Designing a nanobody against an ACT domain-containing protein

The target is an ACT domain-containing protein from Rhodospirillales.

Target sequence: MSDDVQSTVSVRFMLDADVAPGLLSRLLQPYAKRDLVPDRMWSHRAGDILHVEIAMEAMPAEYVHVVEGNLRQVVGVRNVVRIARPCLRQVA

Starting nanobody, numbered sequentially along the chain: QLQLVESGGGLVQAGGSMRLSCAASGSIRNYVYGWHRQAPGKQRELVAAILPVFGSADDSVKGRFTISRDNTKNTVYLQMNSLKVEDTAVYYCARLRNGGGDQTYWGQGTQVTVSS

Folding the sequences together gives this model.
């Protein structure tokens, strides 16, 4: 019987993007595609720029880089910053 | 060759406040900046980041630390309030990578020591 340690990361992406219809929906697609549910999402508009933060307490570590890459590729996204704290869980 | 110089660190009592400054040798406009910290025996960790318009802090310090910038002075700031002994670390300013081919630029660091 093997023990698997599944790594998760508490990760929050902060980004800015050009305001556009459907932007928020497109930012959620990388999560929906992988059956991930963010725990928090926040947005604030300043003129033609939208600031968005999307946080997930326990994102599987294997998805962090691909979700980040997908967010960077959404049309209108200018900058993406990952604020992450490793969260390794070991079950005895 | 961007140069970043941190200042404003020192000794402070728990519960106190301190503001760090990061002076850049060139324009900070349209770049992403962060403040990181490294306590003895620990890895360097991102504490707060600021995009060209908005900034945000890590949840562990949110509500106590605020990052800001002044593009006319080419300076990035970290306001630290309600300081705790656990905030003791060397604090580094950095211009963060944001794209392929980009590189991170680091300052030399400034010591913050919080005494009980």
């Amino acid at each position: 019987m093997s023990d698997d340690v599944q790594s998760t990361v508490s990760v929050r992406f902060m980004l800015d993007a050009d305001v556009a219809p459907g932007l928020l929906s497109r930012l959620l697609q990388p999560y929906a595609k992988r059956d991930l549910v963010p725990d928090r999402m926040w947005s604030h508009r300043a003129g033609d720029i939208l600031h968005v933060e999307i946080a997930m307490e326990a994102m599987p570590a294997e998805y962090v880089h691909v979700v980040e890459g997908n967010l960077r590729q959404v049309v209108g996204v200018r900058n993406v910053v990952r604020i992450a704290r490793p969260c390794l869980r070991q079950v005895a | 060759q961007l140069q970043l110089v941190e200042s404003g660190g020192g000794l402070v009592q728990a519960g106190g406040s301190m503001r760090l400054s990061c002076a850049a040798s060139g324009s900070i406009r349209n770049y992403v900046y962060g403040w990181h910290r490294q306590a003895p025996g620990k890895q360097r960790e991102l504490v707060a980041a600021i995009l060209p318009v908005f900034g945000s802090a890590d949840d562990s310090v949110k509500g106590r630390f605020t990052i800001s910038r002044d593009n006319t002075k080419n300076t990035v700031y970290l306001q630290m309030n309600s300081l705790k002994v656990e905030d003791t670390a060397v604090y580094y300013c950095a211009r963060l990578r944001n794209g392929g081919g980009d590189q991170t630029y680091w300052g030399q660091g400034t010591q913050v020591t919080v005494s009980s």

Every structure and binding outcome described here comes from computational prediction, not from measurement.

The first variant, F54S, is predicted to diminish binding relative to the starting nanobody. In the binder's CDR2 loop, F54 rests against target H44, A46 and H51, whereas serine reaches only H51. The binder's framework also loses a salt bridge to target R40 and a hydrogen bond to R85. A small polar side chain probably cannot cover this patch as an aromatic ring does. The starting sequence remains the working design.

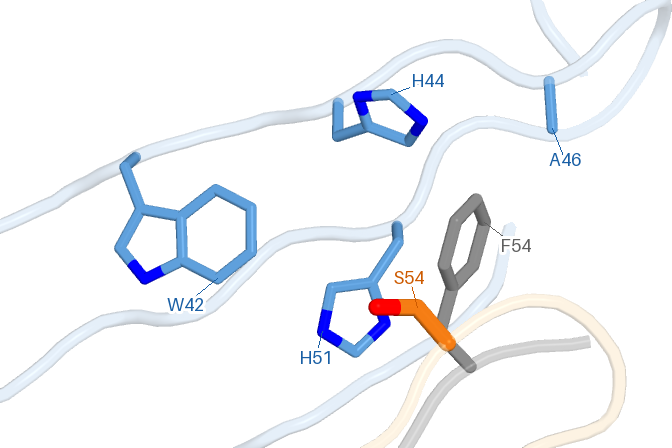
F54S near target W42, H44, A46 and H51, with the old side chain in gray, the new one in orange and target residues in blue. In every panel, a dashed line is a polar contact in that particular model; the description keeps to bonds found in a majority of the models.

P52L+N98S is predicted to boost binding. Binder P52 only grazes the target, but leucine lies against target D16 and makes a backbone hydrogen bond to it, plausibly because it has the amide hydrogen that proline lacks. Its neighbors L51 and V53 gain contacts too. In CDR3, S98 hydrogen-bonds to target R72 and N79 as asparagine did, now reaching R72 through the backbone. This variant cannot separate the effects of the substitutions, and both enter the working design.

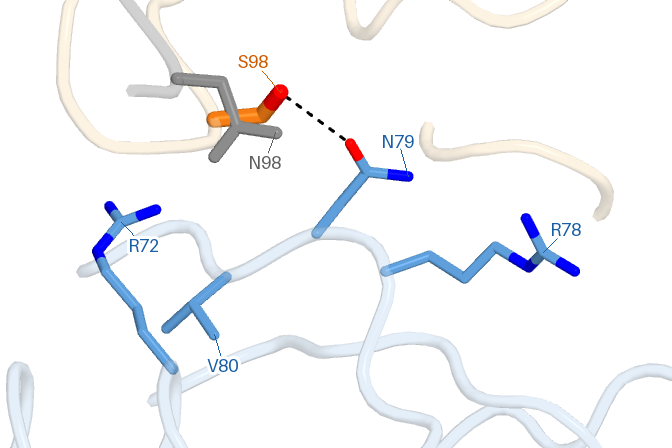
N98S beside target R72, R78, N79 and V80.

S56G is predicted to diminish binding sharply. Binder S56, in CDR2, hydrogen-bonds to target R12 and E53 while sitting against M14, and the glycine variant cannot be placed reliably on the target. Losing a hydroxyl suited to these charged partners is a likely cause, though glycine may also loosen the backbone.

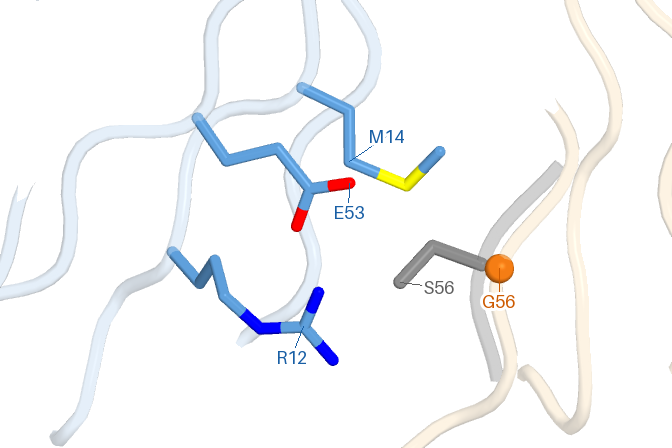
S56G laid onto the working design's pose, near target R12, M14 and E53.

For L52I+G100Y, the prediction is greatly diminished binding. No dependable complex emerges to preserve the contact between binder L52 and target D16. Isoleucine branches closer to the backbone and might disturb that contact, while tyrosine adds bulk at a CDR3 position that had no lasting contact with the target. Either substitution could be responsible.

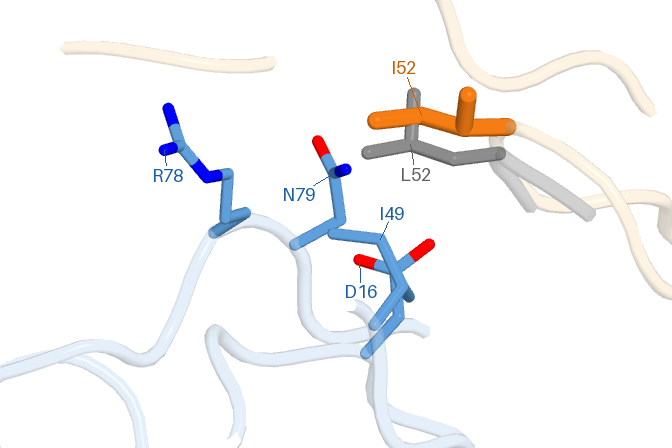
L52I superimposed on the working design's pose, with target D16, I49, R78 and N79.

S56I is expected to diminish binding severely, and its position on the target is uncertain. Isoleucine cannot reproduce serine's side-chain hydrogen bonds to target R12 and E53. Since both removing the side chain and making it larger and hydrophobic are costly, the site appears to need a small polar group.

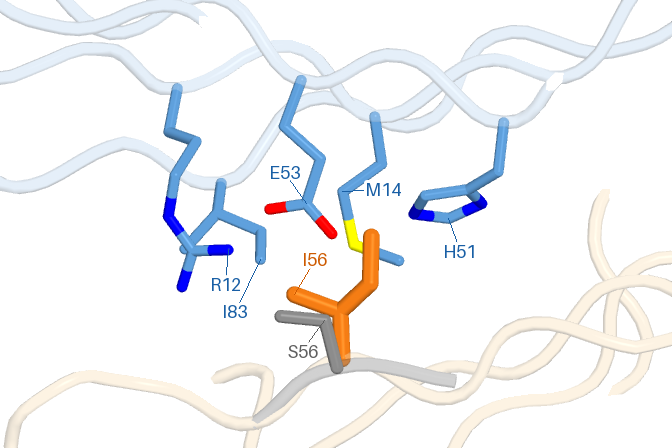
S56I overlaid on the working design's pose, among target R12, M14, H51, E53 and I83.

S98E leaves predicted binding essentially unchanged. Glutamate only brushes target R72 and N79, giving up the hydrogen bonds of binder S98 and forming no salt bridge with the arginine. Those bonds may therefore contribute little. The working design keeps serine.

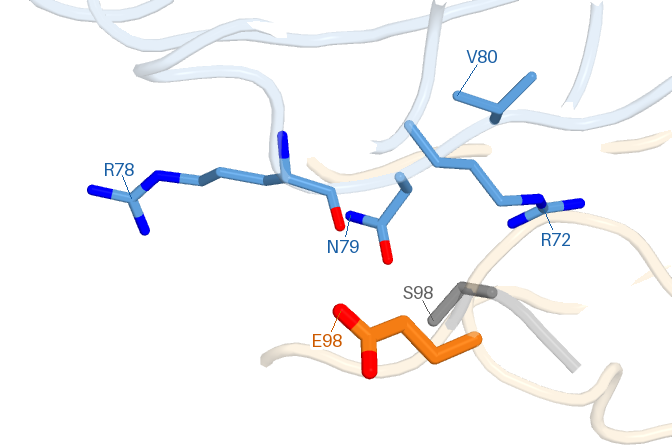
S98E next to target R72, R78, N79 and V80.

S98R is predicted to diminish binding strongly. Where serine engaged target R72 and N79, arginine yields no trustworthy arrangement of the two proteins. A long, positive side chain may be repelled by target R72 and R78, which would fit the tolerance of glutamate at the same position.

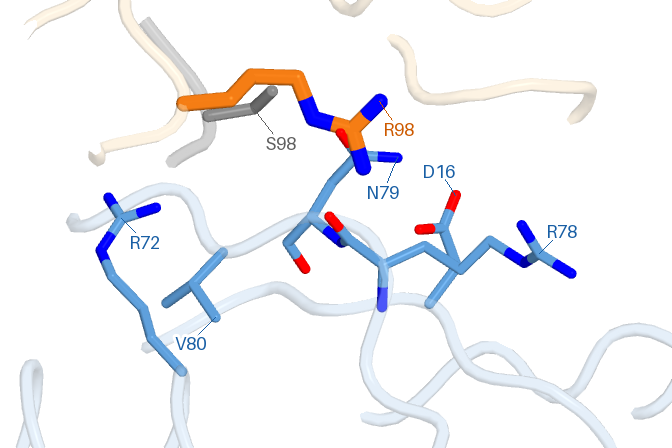
S98R laid onto the working design's pose, near target D16, R72, R78, N79 and V80.

With D58E, predicted binding is greatly diminished. Binder D58, in CDR2, forms a salt bridge with target R85 and leans on I83, but the glutamate variant has no well-defined placement. The charge is the same, so the extra methylene group presumably upsets the geometry. Even a conservative substitution can be costly where reach matters.

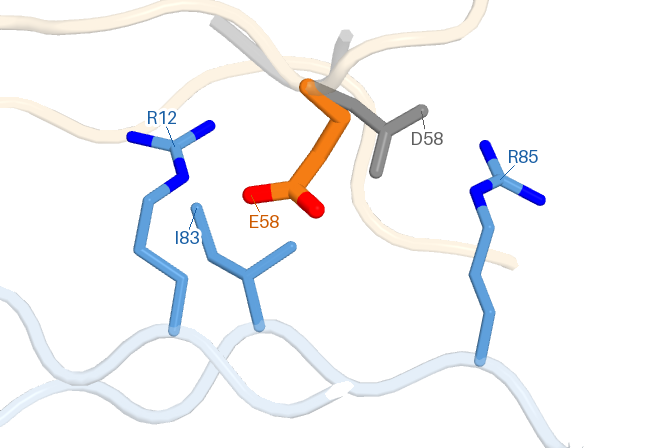
D58E superimposed on the working design's pose, with target R12, I83 and R85.

S56I+S98N is predicted to diminish binding substantially. Binder I56 touches target M14 and I83 but lacks the hydrogen bonds to R12 and E53, and binder N98 makes only glancing contact. The salt bridge from binder D59 to target R40 disappears, and binder K62 comes near the like-charged target R12. S56I was already damaging alone, which suggests that hydrophobic contact cannot replace the polar bonds at this position.

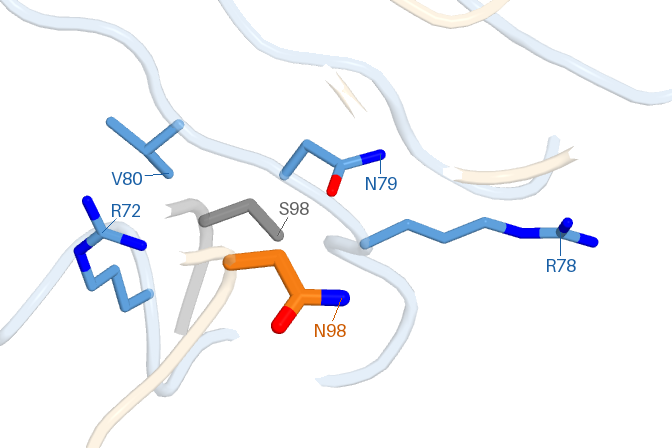
S98N beside target R72, R78, N79 and V80.

G55L markedly diminishes predicted binding and leaves the binder without a reliable placement. G55 in CDR2 hardly meets target M14, so lost contacts do not explain the result. The loop may need glycine's conformational freedom or its small size.

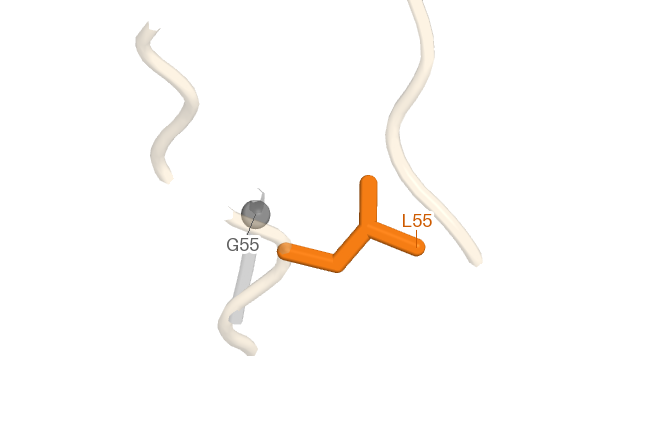
G55L overlaid on the working design's pose, with no target residue close enough to draw.

L52N+V53N is predicted to diminish binding. Binder N52 still hydrogen-bonds to target D16 but loses leucine's close packing, and binder N53 gives up valine's contacts with target A46 and I49. The neighboring binder residue F54 also parts from target A46. This stretch of CDR2 seems better served by nonpolar side chains, although the loss cannot be assigned to either substitution alone.

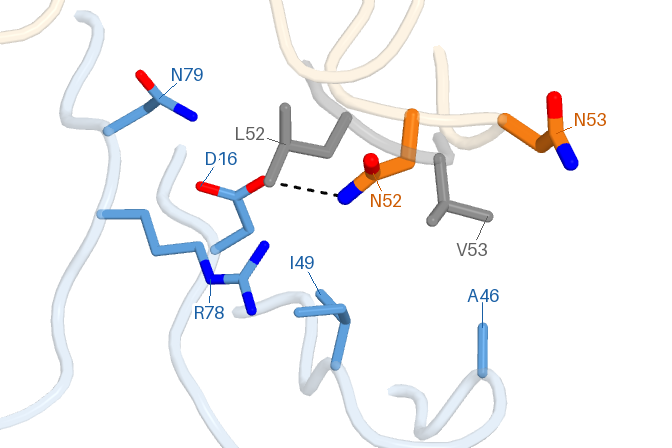
L52N+V53N with target D16, A46, I49, R78 and N79.

G55F+S56A is expected to diminish binding steeply, with no credible bound arrangement. Alanine lacks the hydroxyl that binder S56 offers to target R12 and E53, and phenylalanine puts a ring where glycine scarcely touched target M14. Both positions have proved sensitive on their own, so both substitutions may contribute.

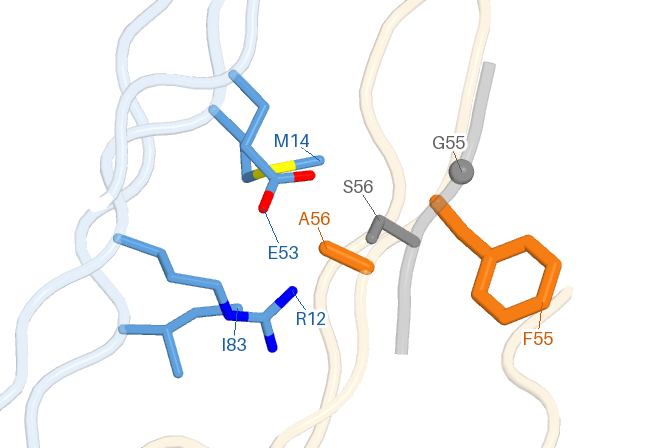
G55F+S56A with target R12, M14, E53 and I83.

V32I is predicted to boost binding. This CDR1 residue lies against target N79 both before and after the substitution, while binder S98 loses its backbone hydrogen bond to target R72 and its close contact with N79. The contacts alone do not explain the gain, but the slightly larger isoleucine may fill the space beside N79 more completely. V32I joins P52L and N98S in the working design.

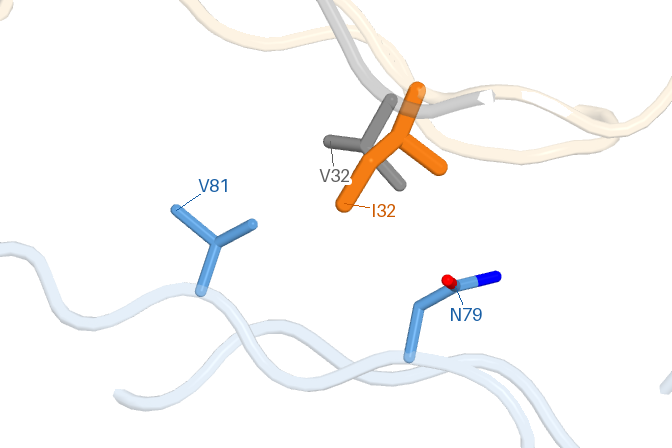
V32I beside target N79 and V81.

R97E is predicted to diminish binding sharply against this working design. Binder R97, in CDR3, only skims target R72, and an opposite charge might seem a good match, yet the glutamate variant cannot be positioned with any certainty. Direct contacts offer no explanation. The arginine may instead support the shape or charge balance of its own loop.

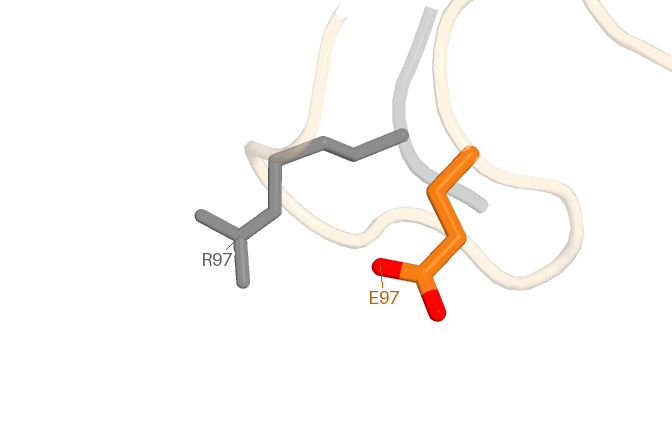
R97E laid onto the working design's pose, with no target residue near enough to show.

For F54G+S98T, predicted binding is greatly diminished, and the complex is poorly defined. Glycine removes the ring that covers target H44, A46 and H51, while threonine replaces a serine that now only brushes target R72, R78 and N79. The earlier F54S result makes the missing ring the likelier cause, although threonine is not tested alone.

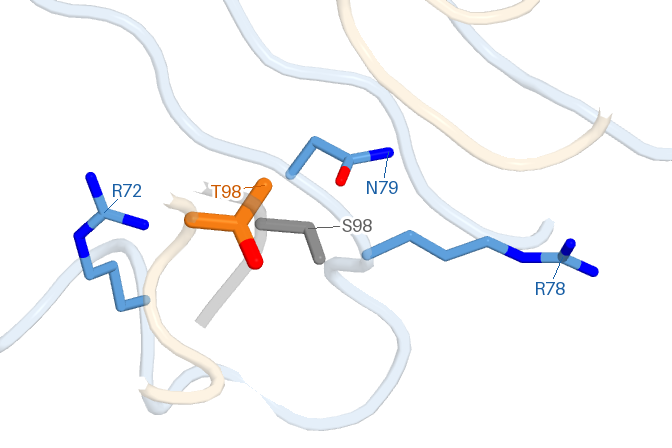
S98T superimposed on the working design's pose, near target R72, R78 and N79.

L52Y is expected to diminish binding severely. Binder L52 now nestles against target R78 as well as D16 and retains its backbone hydrogen bond to D16. With tyrosine, no convincing binding mode is found, perhaps because a broad, rigid ring does not fit the space that leucine occupies.

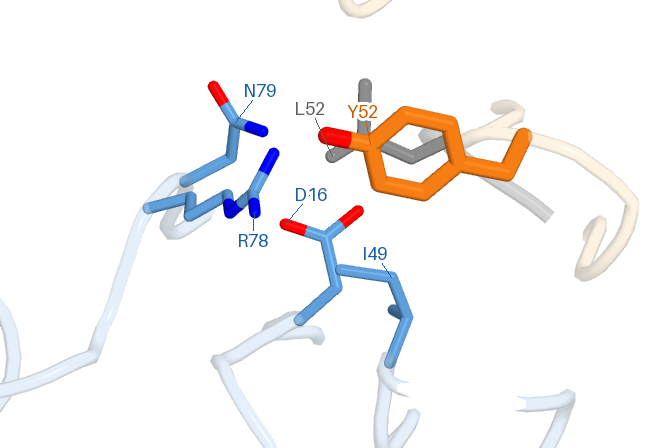
L52Y overlaid on the working design's pose, with target D16, I49, R78 and N79.

L51A+R97D strongly diminishes predicted binding. Binder L51 spans target M14, L15, D16, H51 and V81, a surface that alanine can hardly reach, and binder L52, V53 and S56 each lose some packing too. At binder position 97, a faint contact with target R72 gives way to a faint one with V80. A gap at the center of the interface is a plausible cause, but an acidic residue at 97 was already costly in R97E, so L51A cannot take all the blame.

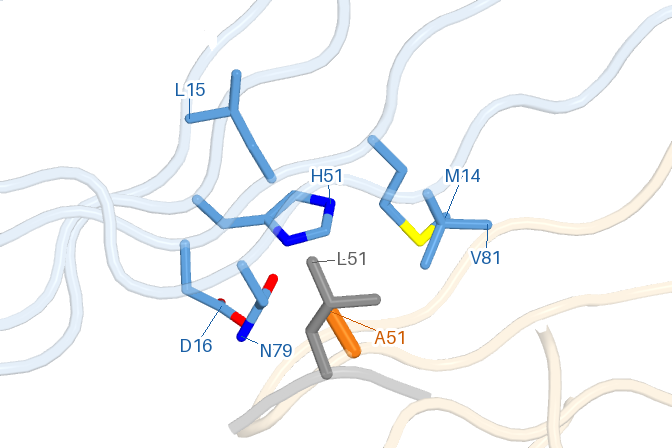
L51A among target M14, L15, D16, H51, N79 and V81.

S98N makes no appreciable difference to predicted binding. Like serine, asparagine only grazes target R78 and N79, while binder D58 gains some packing against target R85. Because this substitution restores the starting residue, it suggests that P52L supplied the earlier gain from P52L+N98S, with the caution that I32 is now present. Serine stays in the working design.

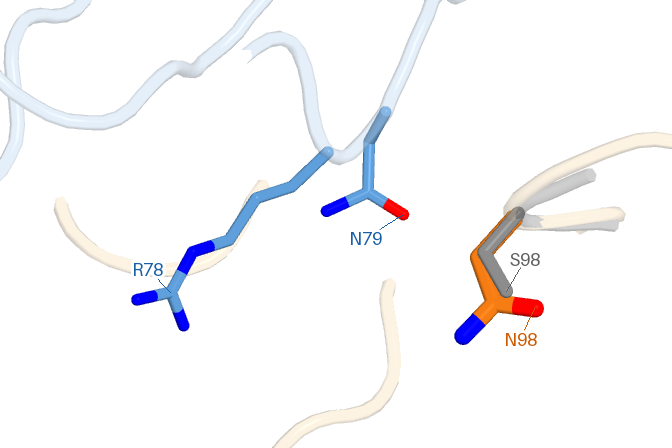
S98N next to target R78 and N79.

L52W+G99D is predicted to diminish binding greatly, and the variant finds no reliable position on the target. Tryptophan may crowd the site that binder L52 occupies against target D16 and R78, as tyrosine seemed to. Binder G99 has no persistent target contact, but aspartate could alter the shape or charge of CDR3, so the effects cannot be separated.

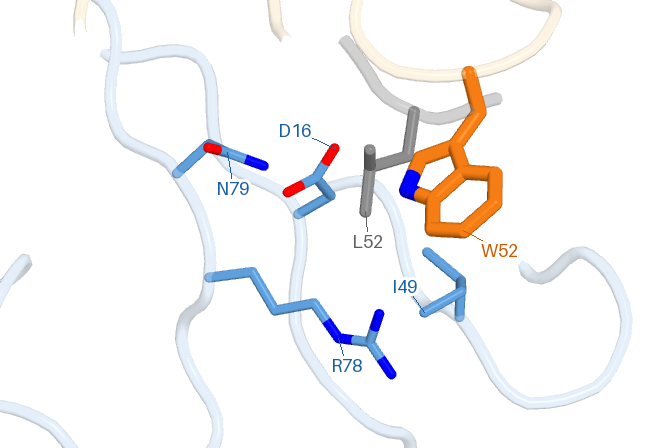
L52W laid onto the working design's pose, near target D16, I49, R78 and N79.

The best design overall is V32I+P52L+N98S. Together these substitutions are predicted to boost binding greatly over the starting nanobody, and the interface is modelled with moderate confidence.

Final sequence: QLQLVESGGGLVQAGGSMRLSCAASGSIRNYIYGWHRQAPGKQRELVAAILLVFGSADDSVKGRFTISRDNTKNTVYLQMNSLKVEDTAVYYCARLRSGGGDQTYWGQGTQVTVSS

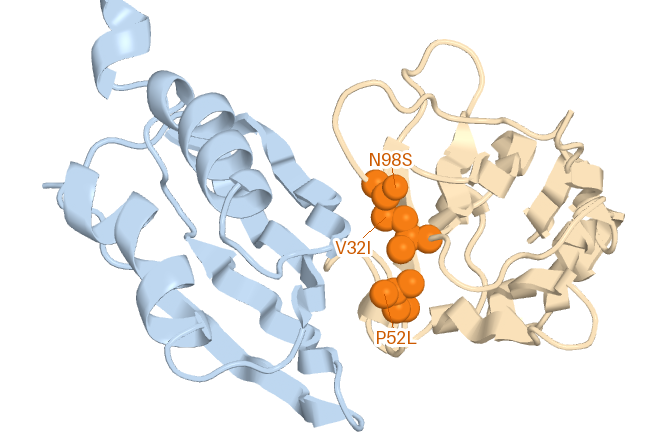
The whole final complex, with the target in pale blue, the binder in pale orange and the side chains changed by V32I+P52L+N98S as orange spheres.

The predictions favor a binder that meets this target's strands mainly through CDR2, beginning with a nonpolar stretch. Binder L51 covers the surface around target M14 and V81, L52 lies against target D16 and R78 with a backbone hydrogen bond to D16, V53 meets target A46 and I49, and F54 spreads its ring over target H44, A46 and H51. Glycine is preferred at binder position 55.

Beyond that glycine, the favored residues are polar and closely sized. Binder S56 supplies a small hydroxyl for target R12 and E53, and D58 a short acidic side chain for target R85. In the binder's framework, D59 pairs with target R12 and R40 and S60 hydrogen-bonds to target R85, although no variant tests either. In CDR1, isoleucine is preferred to valine at position 32, against target N79.

The predictions argue against aromatic residues at binder position 52, small residues at 54, bulk at 55, loss of the hydroxyl at 56, a longer acid at 58 and an acid in place of R97. Position 98 is more forgiving, accepting serine, asparagine or glutamate, but arginine is best avoided there, close to the target's own arginines.